# A nanobody at the helical surface of a NIPSNAP protein

The nanobody covered a largely helical surface of its target, a NIPSNAP domain-containing protein from Paenibacillus, and reached over neighbouring loops to a strand. All structures and effects on binding were computed, and none was tested by experiment.

Target sequence: MEIKVFIEYKIISEKRDMFMQLLPDLKQNAAEHGGREYKIYEGTDQPNLIVEEFLLQDIERYQMIKAERLNPDSPFWSKHHEHIAGGADKLHIWAFKALE

Starting nanobody: EVQLVESGGGLVQAGGSLRLSCAASGFTSSIIITYWYRQAPGKEREWVAAISSGGLTKYADSVKGRFTISRDNSKNTVYLQMNSLKPEDTAVYYCNVIELLDSSSVDSYWGQGTQVTVSS

Co-folded model of the target and the binder:
Amino acid sequence: MEIKVFIEYKIISEKRDMFMQLLPDLKQNAAEHGGREYKIYEGTDQPNLIVEEFLLQDIERYQMIKAERLNPDSPFWSKHHEHIAGGADKLHIWAFKALE
Amino acid sequence: EVQLVESGGGLVQAGGSLRLSCAASGFTSSIIITYWYRQAPGKEREWVAAISSGGLTKYADSVKGRFTISRDNSKNTVYLQMNSLKPEDTAVYYCNVIELLDSSSVDSYWGQGTQVTVSS
Repeated sequence: MEIKVFIEYKIISEKRDMFMQLLPDLKQNAAEHGGREYKIYEGTDQPNLIVEEFLLQDIERYQMIKAERLNPDSPFWSKHHEHIAGGADKLHIWAFKALE
Repeated sequence: EVQLVESGGGLVQAGGSLRLSCAASGFTSSIIITYWYRQAPGKEREWVAAISSGGLTKYADSVKGRFTISRDNSKNTVYLQMNSLKPEDTAVYYCNVIELLDSSSVDSYWGQGTQVTVSS
């Protein structure tokens, strides 16, 4: 059953330009897990609030990408965490099934 | 208490094979992902392979077709079968386990590492 993944975090204002340099890598990582229709957004009511979304084919792939994204010892993902206000503890990852 | 013990490393000629083991104990969650990383002298640690608790696998491009990660849940052990070994595979190999806790939380555990040396 295909699911929609959302990844939410607020970036540190002073690191915004450095964060923007990571965007291609974020998209590529989702694709490496079989992610489709990747999009990334910034909040209009909350500056620096970031939401990534993409489709995955099943829960097991979601669990794998979630573990990867939250791994504090990943060379790349630990770098990503440095851009997040509050660090990895404030990197929120959820998956949802469509009701329609 | 969580413990990870790697074994199976050693010296082997190029073209040979080794099987690494990562024996795990003490986890409180059934949702874990196990990784193999390796680190050659003077280089950064690099990811090699991953396996989910349900058996889904992923490999780095440099090892695809030569390495196979697998698990035996009855022994709480993950294996890395390494075939067609090359001198560039020489490294300390580390087992890393990520335990999923909630939407933003994991625990990460490392073994001590096992040396693999591939002679030309």

The binder's CDR1 and CDR2 faced the target helix around Glu60 and Met64, while CDR3 extended to target Asp73 and Trp94. Numbering is sequential along each chain, without an antibody scheme. Each variant was made from and compared with the template, the best design so far. Throughout, substituted residues are the binder's, and the partners they touch are the target's.

## 1. Positions 50, 52 and 56

This variant had isoleucine in place of Ala50, asparagine in place of Ser52 and methionine in place of Leu56. Ala50 had no regular partner, Ser52 and the Leu56 backbone hydrogen-bonded to Glu60, and Leu56 lay against Glu60, Arg61 and Met64. Predicted affinity fell sharply. The new side chains all touched Met64, but binder positions 52, 54, 55 and 56 lost their bonds to Glu60, which the added packing apparently could not offset.

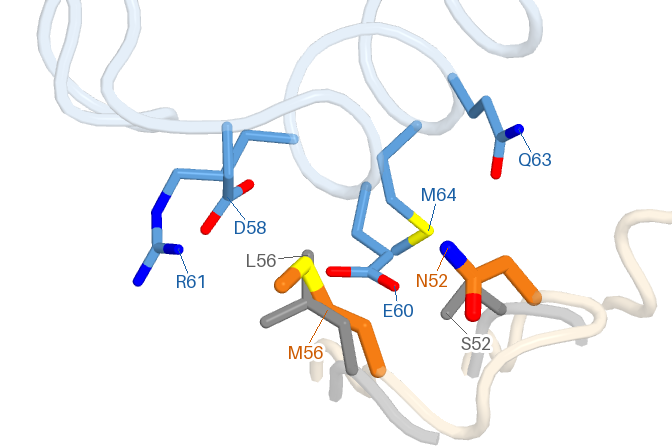
Methionine in place of Leu56 and asparagine in place of Ser52 (old side chains gray, new orange) near target Glu60, Arg61 and Met64 (blue). The close-ups each come from a single predicted structure, whose polar contacts are dashed; the discussion ignores those that don't recur across predictions.

## 2. Position 103

Tyrosine stood in place of Ser103, which had touched Trp94 and bonded backbone to backbone with Ile93. Predicted binding was essentially unchanged. The tyrosine found no lasting partner, while binder Tyr37 gained a hydrogen bond to target Asn71. The serine's contacts were probably dispensable or compensated.

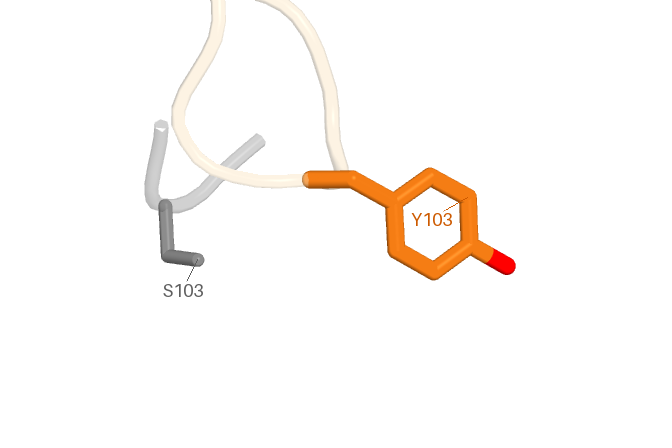
Tyrosine in place of Ser103, with the old binder laid onto the new pose and no target residue near enough to draw.

## 3. Positions 52 and 103

Alanine in place of Ser52, a hydrogen-bond partner of Glu60, accompanied leucine in place of Ser103, which met Ile93 and Trp94. The variant scored below the template. Ala52 merely touched Glu60, and the Leu103 backbone bonded to Lys66. Since position 103 had tolerated tyrosine, the missing hydroxyl at 52 was the likelier cause.

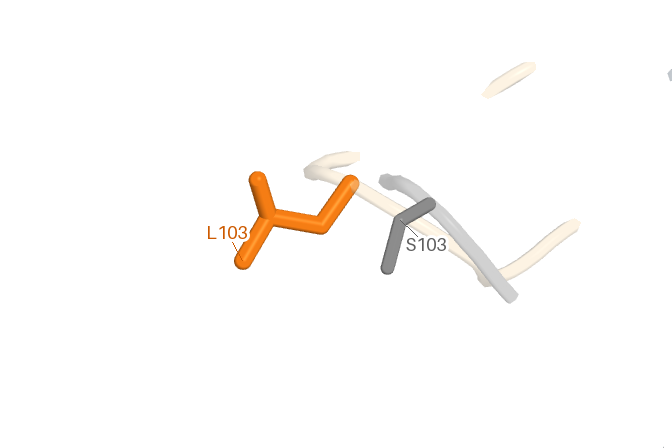
Leucine in place of Ser103, with the old binder laid onto the new pose and no target residue within range.

## 4. Position 108

Glutamate was put in place of Ser108, which rested on Pro72 and hydrogen-bonded to Asp73. Predicted binding was far weaker, and the nanobody could not be placed reliably. Repulsion between the new carboxylate and target Asp73 was a plausible reason.

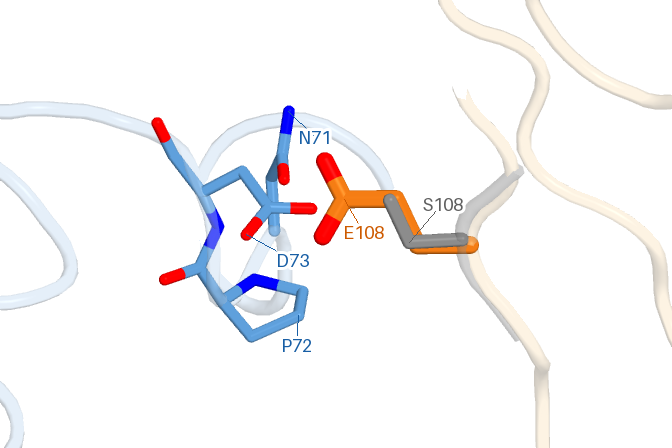
Glutamate in place of Ser108, overlaid on the template's pose beside target Asn71, Pro72 and Asp73.

## 5. Positions 52 and 104

Glutamine in place of Ser52 came with arginine in place of Ser104. Ser52 had bonded to Glu60, while Ser104 touched His92 and bonded to the Asp89 backbone. The pair scored far below the template. No dependable pose emerged, perhaps because one or both sites lacked room for a long side chain.

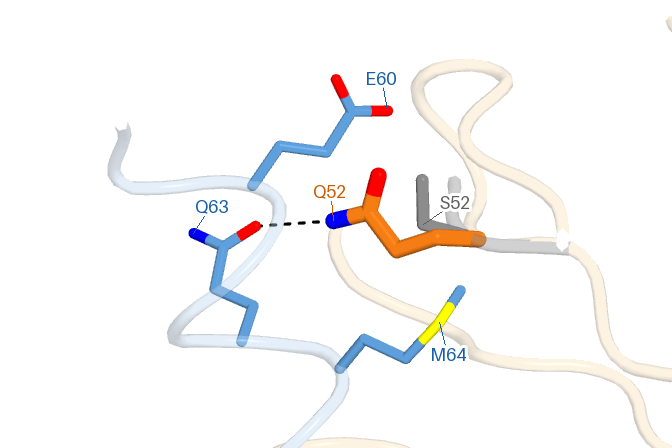
Glutamine in place of Ser52 near target Glu60, Gln63 and Met64.

## 6. Positions 103, 104 and 105

CDR3 received isoleucine in place of Ser103, arginine in place of Ser104 and asparagine in place of Ser105. The first two serines had engaged Asp89 and the strand from His92 to Trp94, and the third grazed Leu70. Predicted affinity dropped steeply. The binding geometry became uncertain, and the added bulk may have distorted the loop.

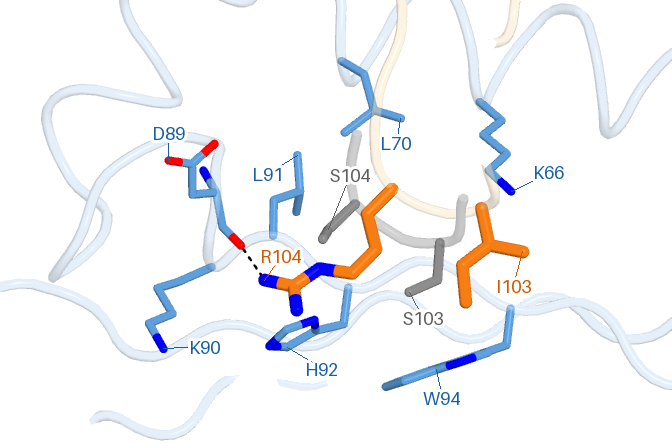
Arginine in place of Ser104 and isoleucine in place of Ser103 near target Asp89, His92 and Trp94.

## 7. Position 31

Asparagine stood in place of Ile31, which leaned on Gln63. The variant scored about level with the template and was not kept. Asn31 hydrogen-bonded to Gln63, binder Tyr37 bonded to Asn71, and binder Leu56 lost its backbone bond to Glu60. Target Gln63 seemed to accept either a polar or a nonpolar neighbour.

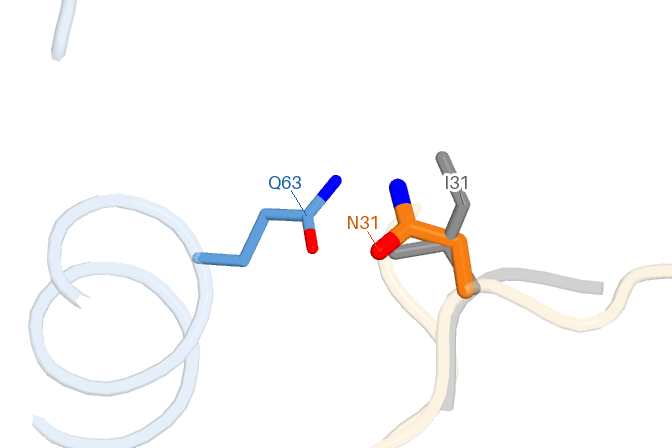
Asparagine in place of Ile31 beside target Gln63.

## 8. Positions 52, 56 and 102

Asparagine in place of Ser52 and isoleucine in place of Leu56 altered partners of Glu60, while glutamine in place of Asp102 altered a residue whose backbone bonded to Lys66. Predicted binding was greatly reduced. Ile56 kept the leucine's packing but lost its backbone bond to Glu60, a bond that binder Gly55 also lost. Asn52 bonded to the Glu60 backbone, and Gln102 had no stable partner. A disturbed CDR2 fit probably contributed.

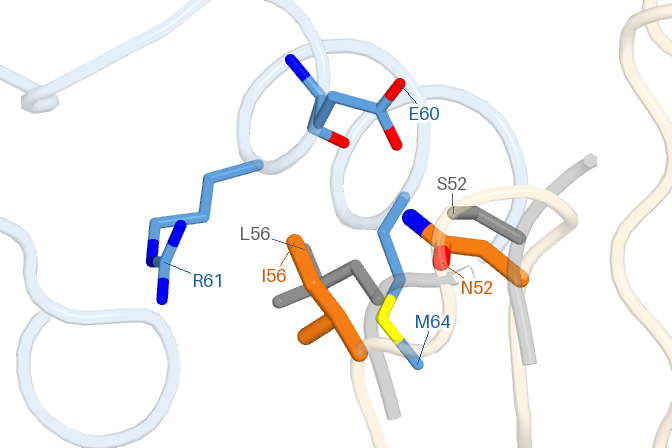
Isoleucine in place of Leu56 and asparagine in place of Ser52 near target Glu60, Arg61 and Met64.

## 9. Positions 33, 52 and 104

This variant carried leucine in place of Ile33, tyrosine in place of Ser52 and glycine in place of Ser104. Ile33 had covered Met64 and Ala67, Ser52 met Glu60, and Ser104 met Asp89 and His92. The combination was expected to hurt badly. It gave no trustworthy pose, so crowding by the tyrosine ring remained only one possible cause.

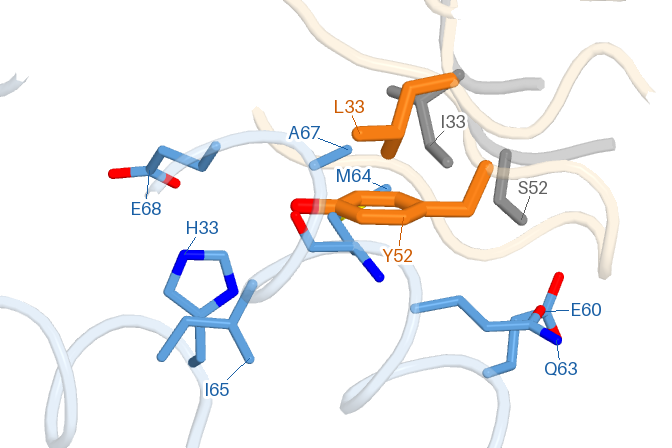
Tyrosine in place of Ser52 and leucine in place of Ile33, overlaid on the template's pose near target Glu60, Met64 and Ala67.

## 10. Positions 31, 54 and 106

Leucine in place of Ile31 joined valine in place of Gly54 and glycine in place of Val106. The old residues had contacted Gln63, Glu60 and Leu70, respectively. Predicted binding was much weaker, and the complex was poorly defined. Valine may have strained the CDR2 turn, or glycine may have left target Leu70 uncovered.

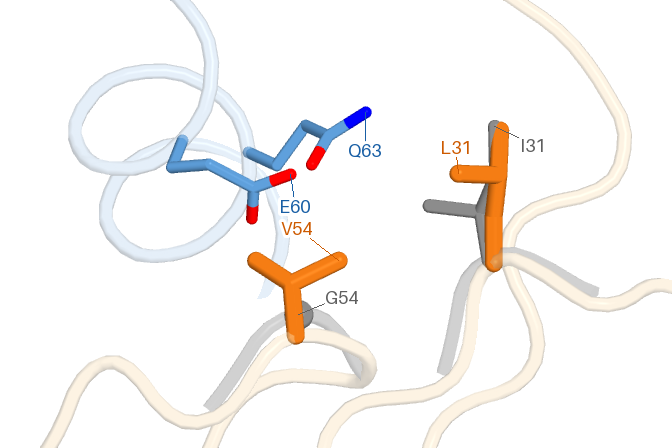
Valine in place of Gly54 and leucine in place of Ile31 near target Glu60 and Gln63.

## 11. Positions 31, 58 and 98

Asparagine in place of Ile31 came with arginine in place of Lys58 and lysine in place of Ile98. Ile31 had touched Gln63, Lys58 had bonded to His33 and paired with Glu68, and Ile98 lay on Ala67 and Asn71. Predicted affinity rose, and this variant became the template.

Lys98 formed a salt bridge with Asp73 and a hydrogen bond with Asn71. Arg58 bonded to the Glu32 backbone and lay against His33 and Met64, while Asn31 bonded to Gln63. Binder Tyr35, Gly55 and Leu56 lost hydrogen bonds. Because Asn31 alone had been neutral, the gain probably came from charge pairing at 98, the arginine's reach at 58, or both.

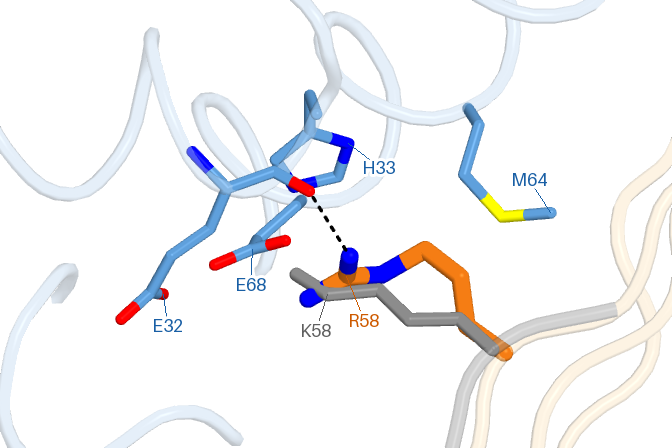
Arginine in place of Lys58 among target Glu32, His33, Met64 and Glu68.

## 12. Positions 31 and 56

Glutamate stood in place of Asn31, which bonded to Gln63, and tryptophan in place of Leu56, which covered Glu60, Arg61 and Met64. Predicted binding was reduced. Glu31 touched Gln63 without bonding, Trp56 exchanged Glu60 for His33, and binder Ser103 and Ser104 lost bonds to His92 and Asp89. Either the added negative charge or the large ring may have shifted the fit.

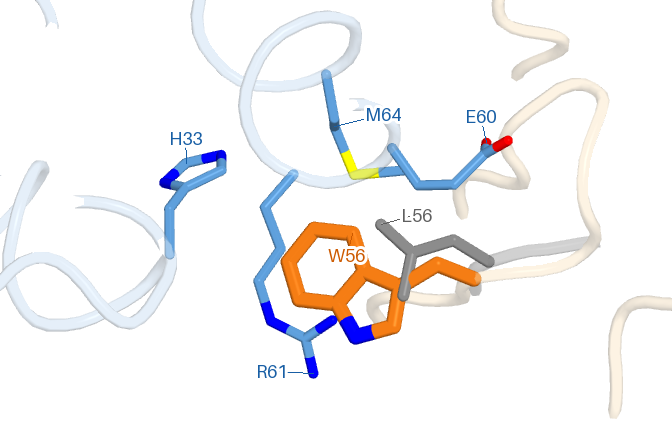
Tryptophan in place of Leu56 near target His33, Glu60, Arg61 and Met64.

## 13. Positions 35, 56 and 58

The substitutions were phenylalanine in place of Tyr35, histidine in place of Leu56 and glutamine in place of Arg58. Tyr35 had only brushed Ala67 and Glu68, whereas the others both lay against Met64. The variant scored far below the template and had no reliable pose. Poorer packing around the methionine was a possible explanation.

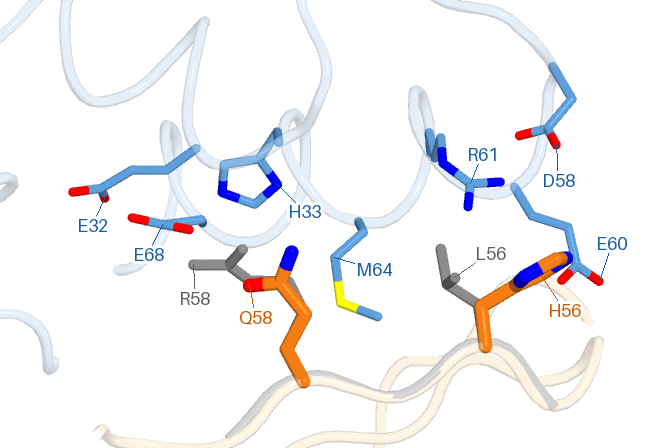
Glutamine in place of Arg58 and histidine in place of Leu56, overlaid on the template's pose near target His33, Glu60 and Met64.

## 14. Positions 102 and 104

Glutamate in place of Asp102, whose backbone bonded to Lys66, accompanied arginine in place of Ser104, the partner of Asp89 and His92. Predicted affinity fell. Arg104 preserved the serine's contacts, but Glu102 lost Lys66, and binder Ile33 lost Gln63 and Ala67. Changes in CDR3 may thus have loosened CDR1.

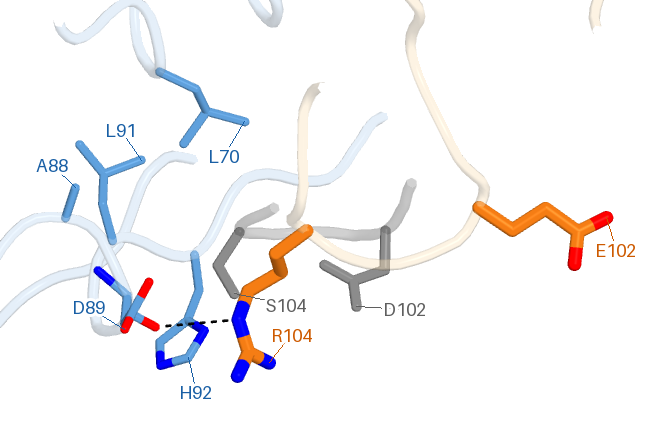
Arginine in place of Ser104 and glutamate in place of Asp102, with target Leu70, Asp89 and His92.

## 15. Positions 101 and 108

Isoleucine was put in place of Leu101, which had no consistent partner, and asparagine in place of Ser108, which bonded to Asp73. Predicted binding was improved, and both substitutions entered the template. Asn108 kept the bond, Ile101 still lacked a partner, and binder Ser103 gained packing against His92. These modest differences did not clearly explain the gain.

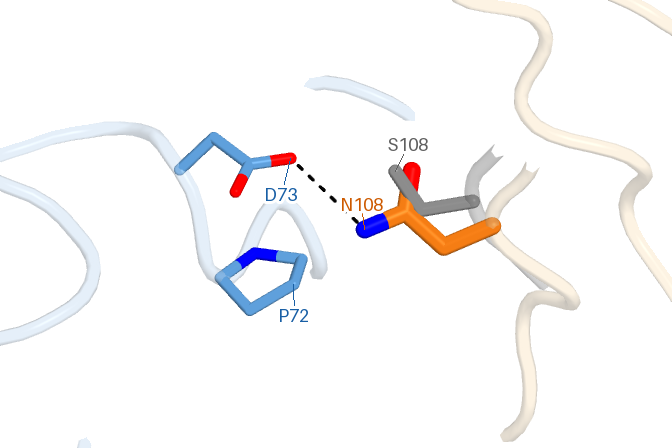
Asparagine in place of Ser108 beside target Pro72 and Asp73.

## 16. Positions 96 and 104

Arginine in place of Asn96, which skimmed Asp73, came with glutamine in place of Ser104, which met Asp89 and His92. Predicted binding was far weaker. No credible pose was found, and either longer side chain might have crowded the interface.

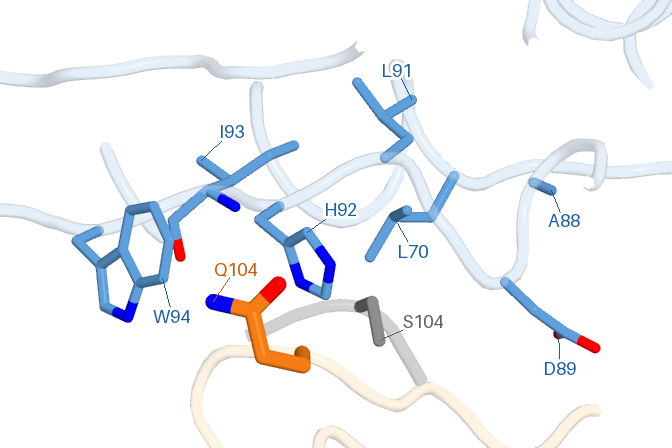
Glutamine in place of Ser104, overlaid on the template's pose near target Asp89, His92 and Trp94.

## 17. Position 106

Isoleucine stood in place of Val106, which rested on Leu70. The substitution was expected to help and was kept. Ile106 touched the same leucine, and its extra carbon probably made the hydrophobic fit closer.

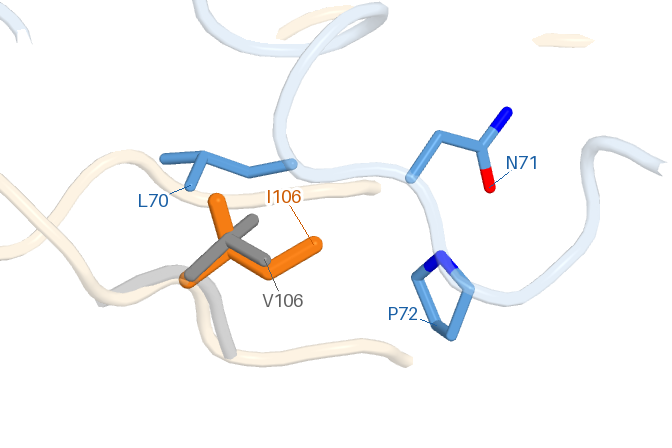
Isoleucine in place of Val106 near target Leu70, Asn71 and Pro72.

## What the target wanted from a binder

Variant 17 was the best design, with predicted binding far stronger than at the start. It carried Asn31, Arg58, Lys98, Ile101, Ile106 and Asn108.

Final nanobody: EVQLVESGGGLVQAGGSLRLSCAASGFTSSNIITYWYRQAPGKEREWVAAISSGGLTRYADSVKGRFTISRDNSKNTVYLQMNSLKPEDTAVYYCNVKELIDSSSIDNYWGQGTQVTVSS

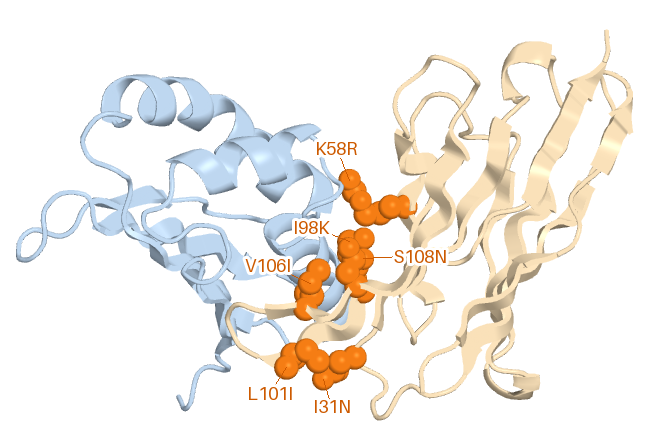
The final complex, with the target pale blue, the binder pale orange and the side chains that differ from the start as orange spheres.

Along the helix, the predictions favored small binder residues, Ser52 and Gly54, hydrogen-bonding to target Glu60, with nonpolar Ile33 and Leu56 and a long Arg58 around target Met64. In CDR3 they favored isoleucine at 106 against target Leu70, the only gain traced to a single substitution. Opposite target Asp73, they favored a positive side chain at 98 and a neutral hydrogen-bond donor at 108. Binder positions 31 and 103 tolerated some change.

The predictions argued most directly against glutamate at binder position 108. Every variant that replaced binder Ser52, Leu56, Asp102 or Ser104 also scored below its template, although none of those substitutions was tested alone.